The nanobody in this study covered a patch of a bacterial GIY-YIG nuclease family protein formed by a strand near the N-terminus, the loop leading into it, and a lysine- and arginine-rich helical surface near the C-terminus. All structures and binding outcomes here came from computation, not experiment.

Target sequence: MYYVYILQSKKNQSLYIGYTTDIEKRLTEHNSGKSQATRPFRPYELIYYEAFVNMKDAKSREEYLKSGWGRRTINKMLKNYFL

Starting nanobody: QVQLVESGGGLVQAGGSLRLSCAVSGRILSNYVIGWFRQAPGKEREFVAGISWSTGYTYVADSAKGRFTISRDNAKNSVYLQMDSLKPEDTALYYCAALTFFIDDSGKPDFEPDYWGQGTQVTVSS

Predicted complex (target, then binder):
Amino acid sequence: MYYVYILQSKKNQSLYIGYTTDIEKRLTEHNSGKSQATRPFRPYELIYYEAFVNMKDAKSREEYLKSGWGRRTINKMLKNYFL
Amino acid sequence: QVQLVESGGGLVQAGGSLRLSCAVSGRILSNYVIGWFRQAPGKEREFVAGISWSTGYTYVADSAKGRFTISRDNAKNSVYLQMDSLKPEDTALYYCAALTFFIDDSGKPDFEPDYWGQGTQVTVSS
Repeated sequence: MYYVYILQSKKNQSLYIGYTTDIEKRLTEHNSGKSQATRPFRPYELIYYEAFVNMKDAKSREEYLKSGWGRRTINKMLKNYFL
Repeated sequence: QVQLVESGGGLVQAGGSLRLSCAVSGRILSNYVIGWFRQAPGKEREFVAGISWSTGYTYVADSAKGRFTISRDNAKNSVYLQMDSLKPEDTALYYCAALTFFIDDSGKPDFEPDYWGQGTQVTVSS
């Protein structure tokens, strides 16, 4: 399975969108400081993920969620979580 | 529905100060940052400063560091931009915005605005 996921920083509420084949391992890497991008605002929580059988479909979804339209969709998708 | 109403703009001499206010009303998501952008004539709108609605964490652009301070007053549902040591290059239309804060793959902040105010003019004369 190929995963697209969203993390939220507990420090400043920022969101990070990523791709992985192993969510638990990748979250541990983020929170242990192995990713330069997410290191300053640790710790993170996993708040959303999607699973795909096809890697190209997962990568296309990652690109969409990182776009302006996709980012606005996140607030609608997770509206009750952010309330 | 979020409504944002700016006030406090005006004409000021170089070296002077102004305090901008943004009155925030409506349904504010916990992940929102309330922030200030500015747009000078012939230039693109640029981020100035922001504050997390729920945590109070602040973000200040390099051009404003040491001169501008952002704060919030939860009792009044307001966000303030205190601008000190103003320069002619600070002349711009200043907008309040409600936005989502993302971190991109390079670790850079990327703000996604959802709501905008109407803007308040700040003019700094020599």

Residues are numbered sequentially along each chain, not by an antibody scheme. Every change was to the nanobody, and each step was compared with the working design, the best up to that point.

## Step 1: F101V/F102L

In CDR3, F101 lay against target N12 and S14, and F102 against target L15, I17, R71 and I74. Replacing both was predicted to boost binding, and the pair entered the working design. V101 kept the backbone hydrogen bond to target L15, L102 reached target K66, and nanobody Y59 gained a hydrogen bond to target N12. Smaller side chains may have let the loop settle better.

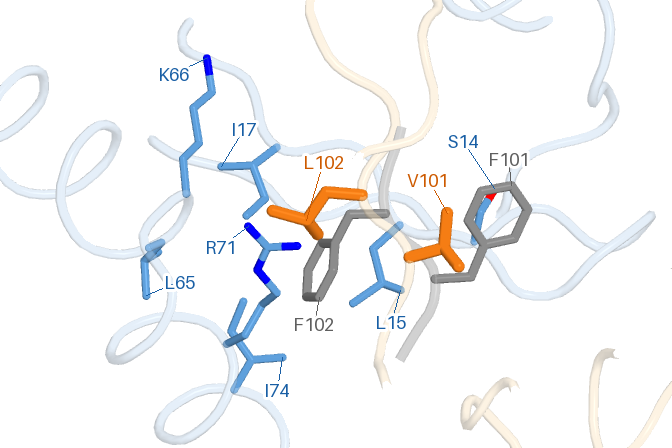
F101V/F102L near target S14, L15, I17 and R71, with old side chains gray, new ones orange and target residues blue. Only one of the repeated predictions is pictured each time, with dashes for its possible hydrogen bonds; the text follows the consensus of the predictions, so the two can differ.

## Step 2: S30F/Y59N

S30 in CDR1 hydrogen-bonded to the backbone of target F82, and Y59 in CDR2 to target N12. The variant was expected to be a much weaker binder and was dropped. F30 touched target Q13 and F82 but lacked the serine hydroxyl, while N59 seemed too short to reach the target. Either loss could have mattered.

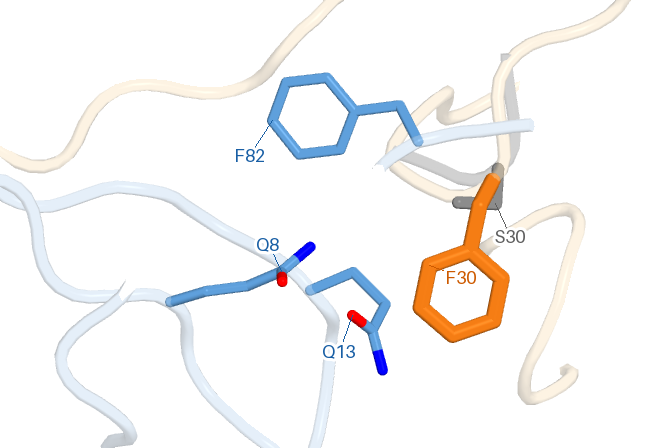
S30F beside target Q8, Q13 and F82.

## Step 3: V101F/D104I

V101 paired with the backbone of target L15, while D104 only grazed target Y16 and A37. These changes were predicted to diminish binding sharply and were not kept. The loop slipped along the strand: I104 took over the contacts of I103, F101 moved toward target I74 and F82, and CDR1 lost contacts with F82. An added hydrophobic residue may have encouraged this alternative pairing.

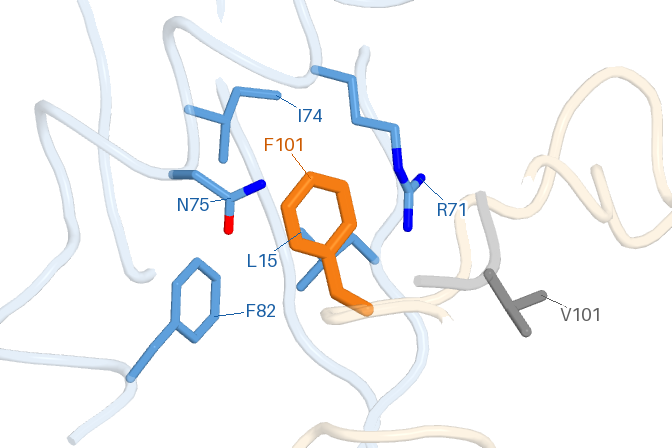
V101F near target L15, R71, I74, N75 and F82, with the old binder laid onto the new pose.

## Step 4: I103S/D110E

In CDR3, I103 rested on target S14 and F41, and D110 formed a salt bridge with target R71. A much weaker binder was expected, so the working design stood. S103 kept only its backbone pairing, and E110 only the salt bridge. Lost nonpolar contact was a plausible cause.

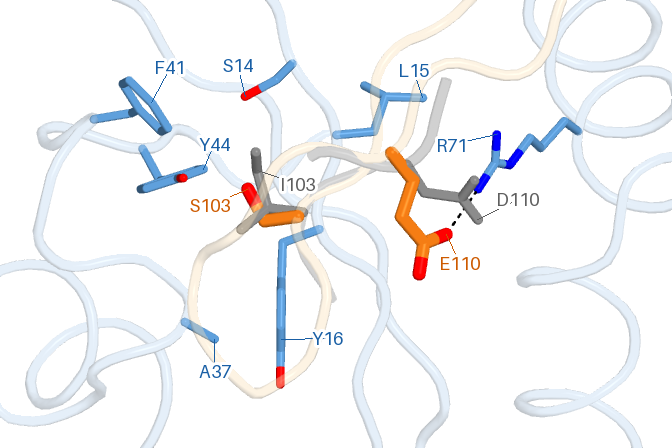
I103S/D110E with target S14, L15, F41 and R71.

## Step 5: Y59S/V101Y

Y59 hydrogen-bonded to target N12, and V101 sat against target S14. The pair was predicted to diminish binding greatly and was discarded. Y101 now bonded to N12, while S59 made no lasting contact. The new bond apparently did not offset removing one ring and adding another at the strand.

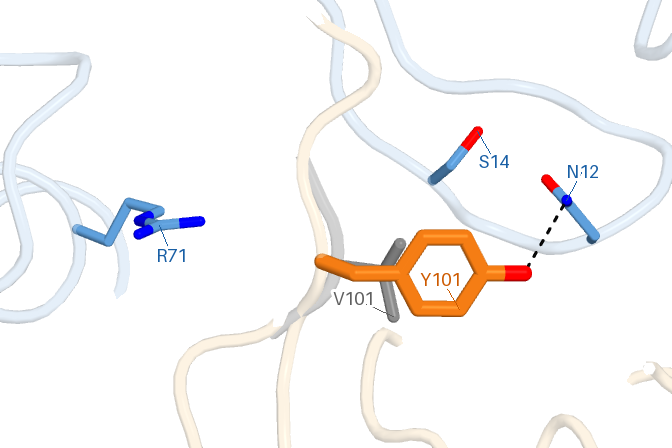
V101Y beside target N12, S14 and R71.

## Step 6: T55E/L102A

T55 in CDR2 touched target Q13, and L102 lay among target L15, I17, K66 and R71. Predicted binding was essentially unchanged, and the working design stayed. E55 still touched Q13, while A102 retained L15 and R71. Position 102 apparently tolerated a small residue, unless the glutamate compensated.

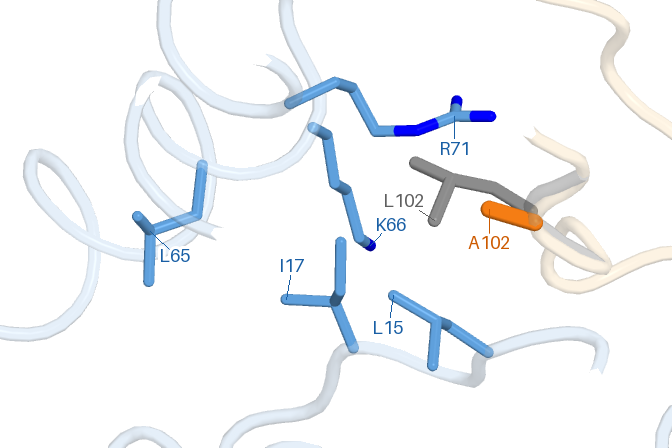
L102A among target L15, I17, K66 and R71.

## Step 7: I103T/G107F

I103 contacted target S14 and F41, whereas G107, further along CDR3, skimmed target A37 and F41. This variant was expected to be a far weaker binder and was set aside. T103 hydrogen-bonded to S14 but left F41, F107 met target Q36, and nanobody D105 lost its salt bridge to target K66. A polar group again seemed a poor substitute for isoleucine.

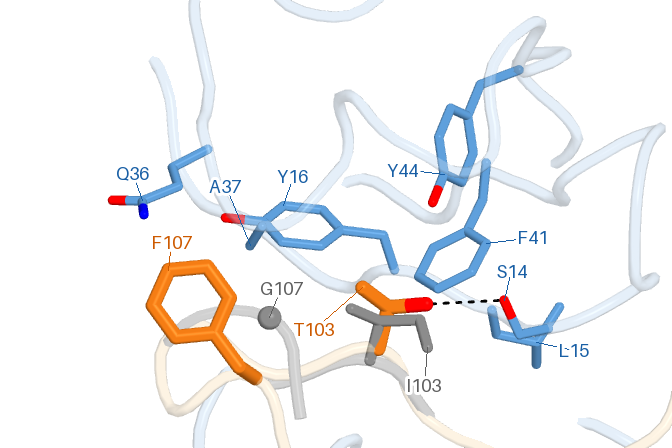
I103T/G107F near target S14, Y16, Q36, A37 and F41.

## Step 8: Y32W/I103F

Y32 in CDR1 brushed target N75, and I103 lay on target S14 and F41. Enlarging both was predicted to diminish binding severely, and neither was kept. Each retained its partners, but the salt bridge from nanobody D105 to target K66 disappeared. The extra bulk may have displaced the loop, suggesting that shape mattered alongside hydrophobicity.

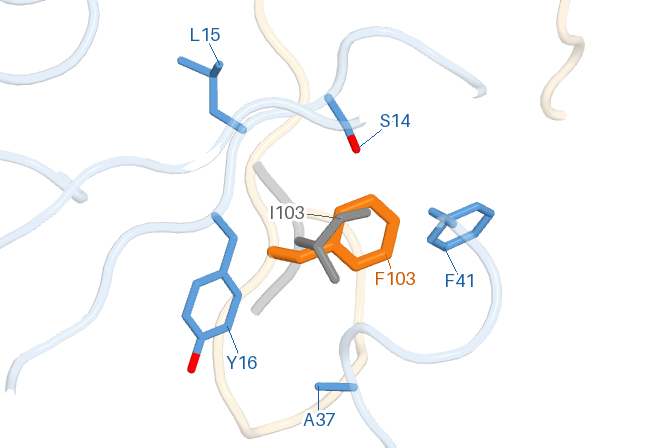
I103F against target S14, L15, Y16 and F41.

## Step 9: T55V/P109L

T55 touched target Q13, while P109 in CDR3 had no persistent partner. The result was expected to be a stronger binder and became the working design. V55 contacted target N12 as well as Q13, L109 reached target F41, and nanobody I103 gained target Y44. Better nonpolar coverage probably helped, though neither change was tested alone.

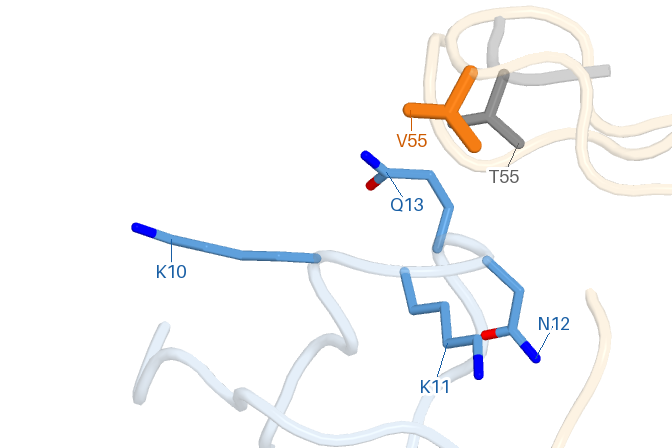
T55V beside target K11, N12 and Q13.

## Step 10: N31F/L102I

N31 in CDR1 hydrogen-bonded to target N75 and touched target F82, while L102 contacted target L15, I17, K66 and R71. The changes were predicted to diminish binding markedly and were dropped. F31 could not form the hydrogen bond, and I102 lost L15 and K66. Since alanine had been tolerated at 102, the missing bond or isoleucine's branching seemed likelier causes than reduced contact.

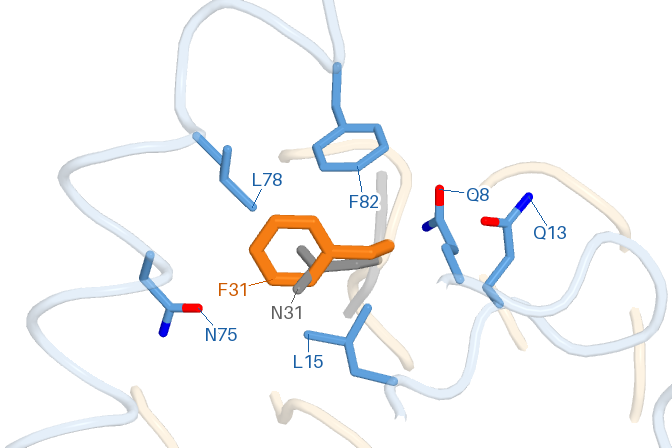
N31F near target N75, L78 and F82.

## Step 11: Y59N/D105L

Y59 bonded to target N12, and D105 to target Y16 and K66, although its charge lay near target E62. A weaker binder was expected, and the working design was retained. N59 lost touch with the target, and L105 made only glancing contact. Any relief of repulsion apparently failed to repay the lost polar bonds.

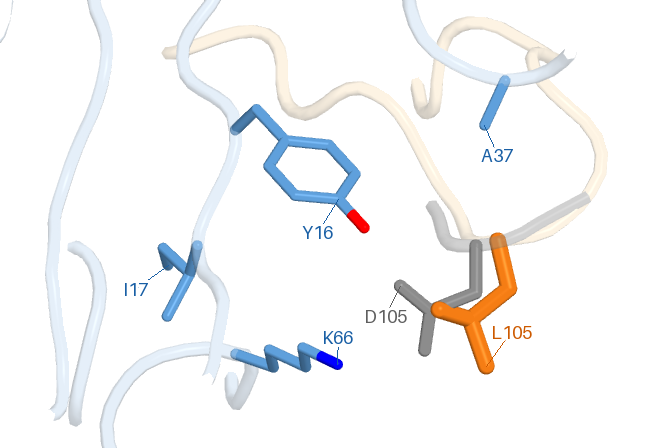
D105L near target Y16, A37 and K66.

## Step 12: S30Y/D105V

S30 bonded to the backbone of target F82, and D105 bridged target Y16 and K66. This pair was predicted to diminish binding and was not adopted. Y30 lay against F82 and kept the backbone pairing, but V105 scarcely reached the aspartate's partners. Both changes removed side-chain hydrogen bonds, the likely cost.

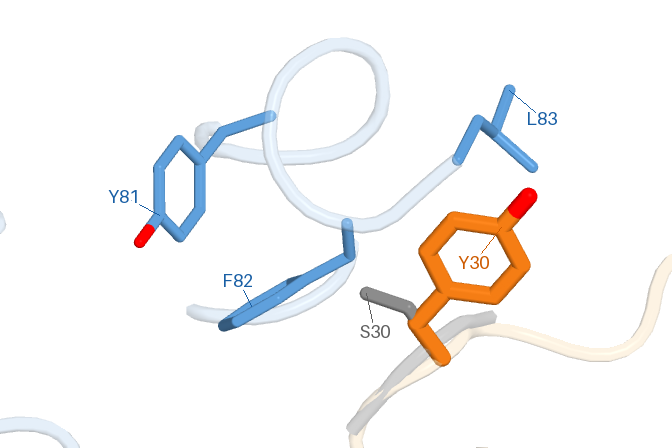
S30Y beside target Y81, F82 and L83.

## Step 13: D104V/D105V

D104 lightly touched target Y16 and A37, next to D105 with its bonds to target Y16 and K66. The double valine was expected to be a much weaker binder and was rejected. The pose shifted, with V104 pairing with target L15 and V105 drifting toward target R71. As in step 3, a hydrophobic residue at 104 seemed to favor a different alignment.

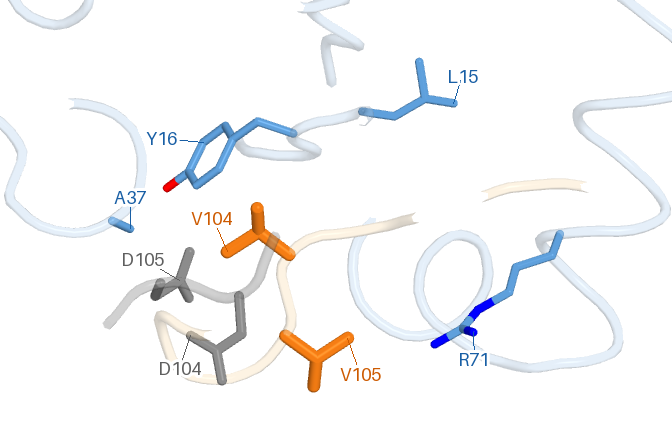
D104V/D105V near target L15, Y16, A37 and R71, with the old binder laid onto the new pose.

## Step 14: G107L/D114N

G107 grazed target A37, and D114, late in CDR3, hydrogen-bonded to target N75. Binding was predicted to stay about level, so neither change was carried forward. L107 touched target Q36 and A37, while N114 lost the hydrogen bond. A gain and a loss may have cancelled.

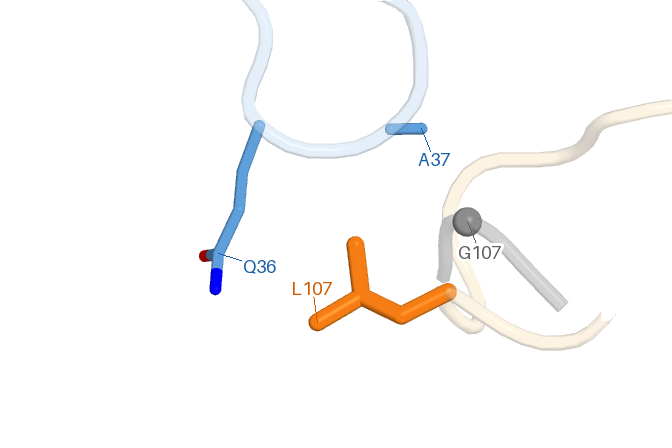
G107L beside target Q36 and A37.

## Step 15: V55N/Y57T

In CDR2, V55 covered target N12 and Q13, and Y57 covered target K11 and N12. The variant was expected to be a weaker binder and was dropped. N55 made only faint contact, T57 lost K11, and nanobody Y59 lost its bond to N12. Small polar residues probably covered this loop less well.

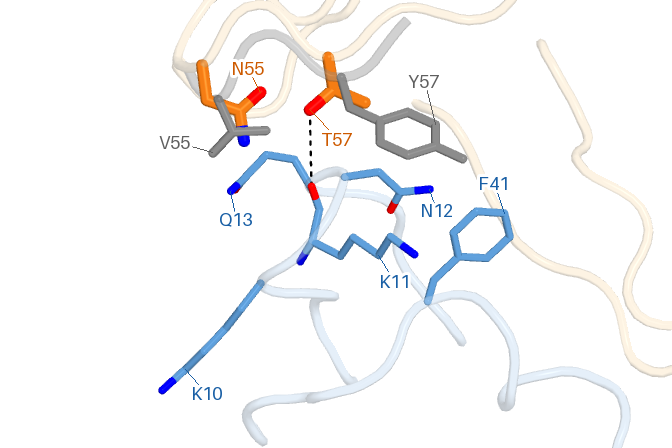
V55N/Y57T near target K11, N12 and Q13.

## Step 16: D104T/D114E

D104 skimmed target Y16 and A37, and D114 bonded to target N75. Together the changes were predicted to boost binding, and both were kept. T104 remained peripheral, while the longer E114 preserved the N75 bond and reached target R72. Nanobody L102 and I103 both gained target Y16. The added reach or closer strand contact may have been responsible.

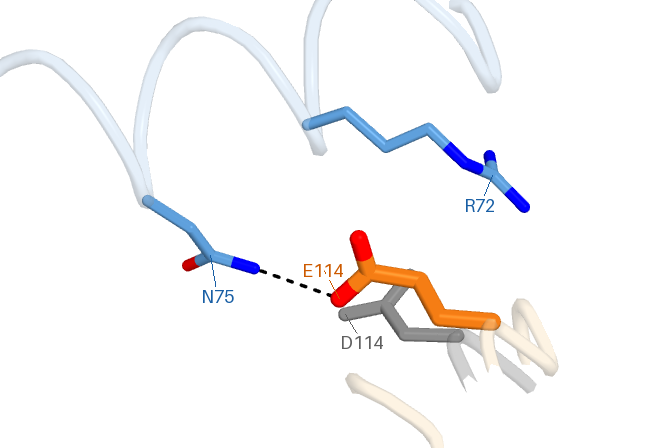
D114E beside target R72 and N75.

## What the target favored

The best design combined T55V, F101V, F102L, D104T, P109L and D114E, and was expected to be a far stronger binder than the start, with a confidently modelled interface.

Final nanobody: QVQLVESGGGLVQAGGSLRLSCAVSGRILSNYVIGWFRQAPGKEREFVAGISWSVGYTYVADSAKGRFTISRDNAKNSVYLQMDSLKPEDTALYYCAALTVLITDSGKLDFEPEYWGQGTQVTVSS

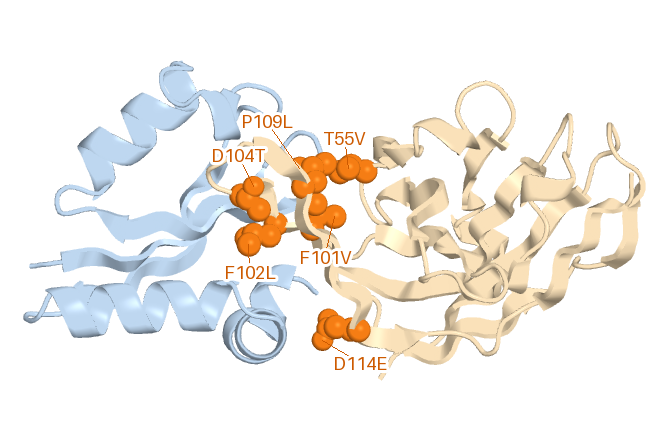
The whole final complex, with the target pale blue, the binder pale orange and side chains differing from the start as orange spheres.

Because changes came in pairs, individual preferences remained inferences. The predictions favored CDR3 backbone pairing with target L15, supported by aliphatic side chains: valine at 101, leucine at 102, and isoleucine at 103, which joined L109 against target F41. They also favored acidic residues facing the basic helical surface, with nanobody D105 at target K66, D110 at R71, and E112 and E114 at R72. On the flanks, nanobody S30 and N31 supplied hydrogen bonds to target F82 and N75, while V55, Y57 and Y59 covered the loop around target N12.

The predictions disfavored variants with aromatics at nanobody positions 30, 31, 101 or 103, small polar residues at 57, 59 or 103, or hydrophobic replacements at 104 or 105.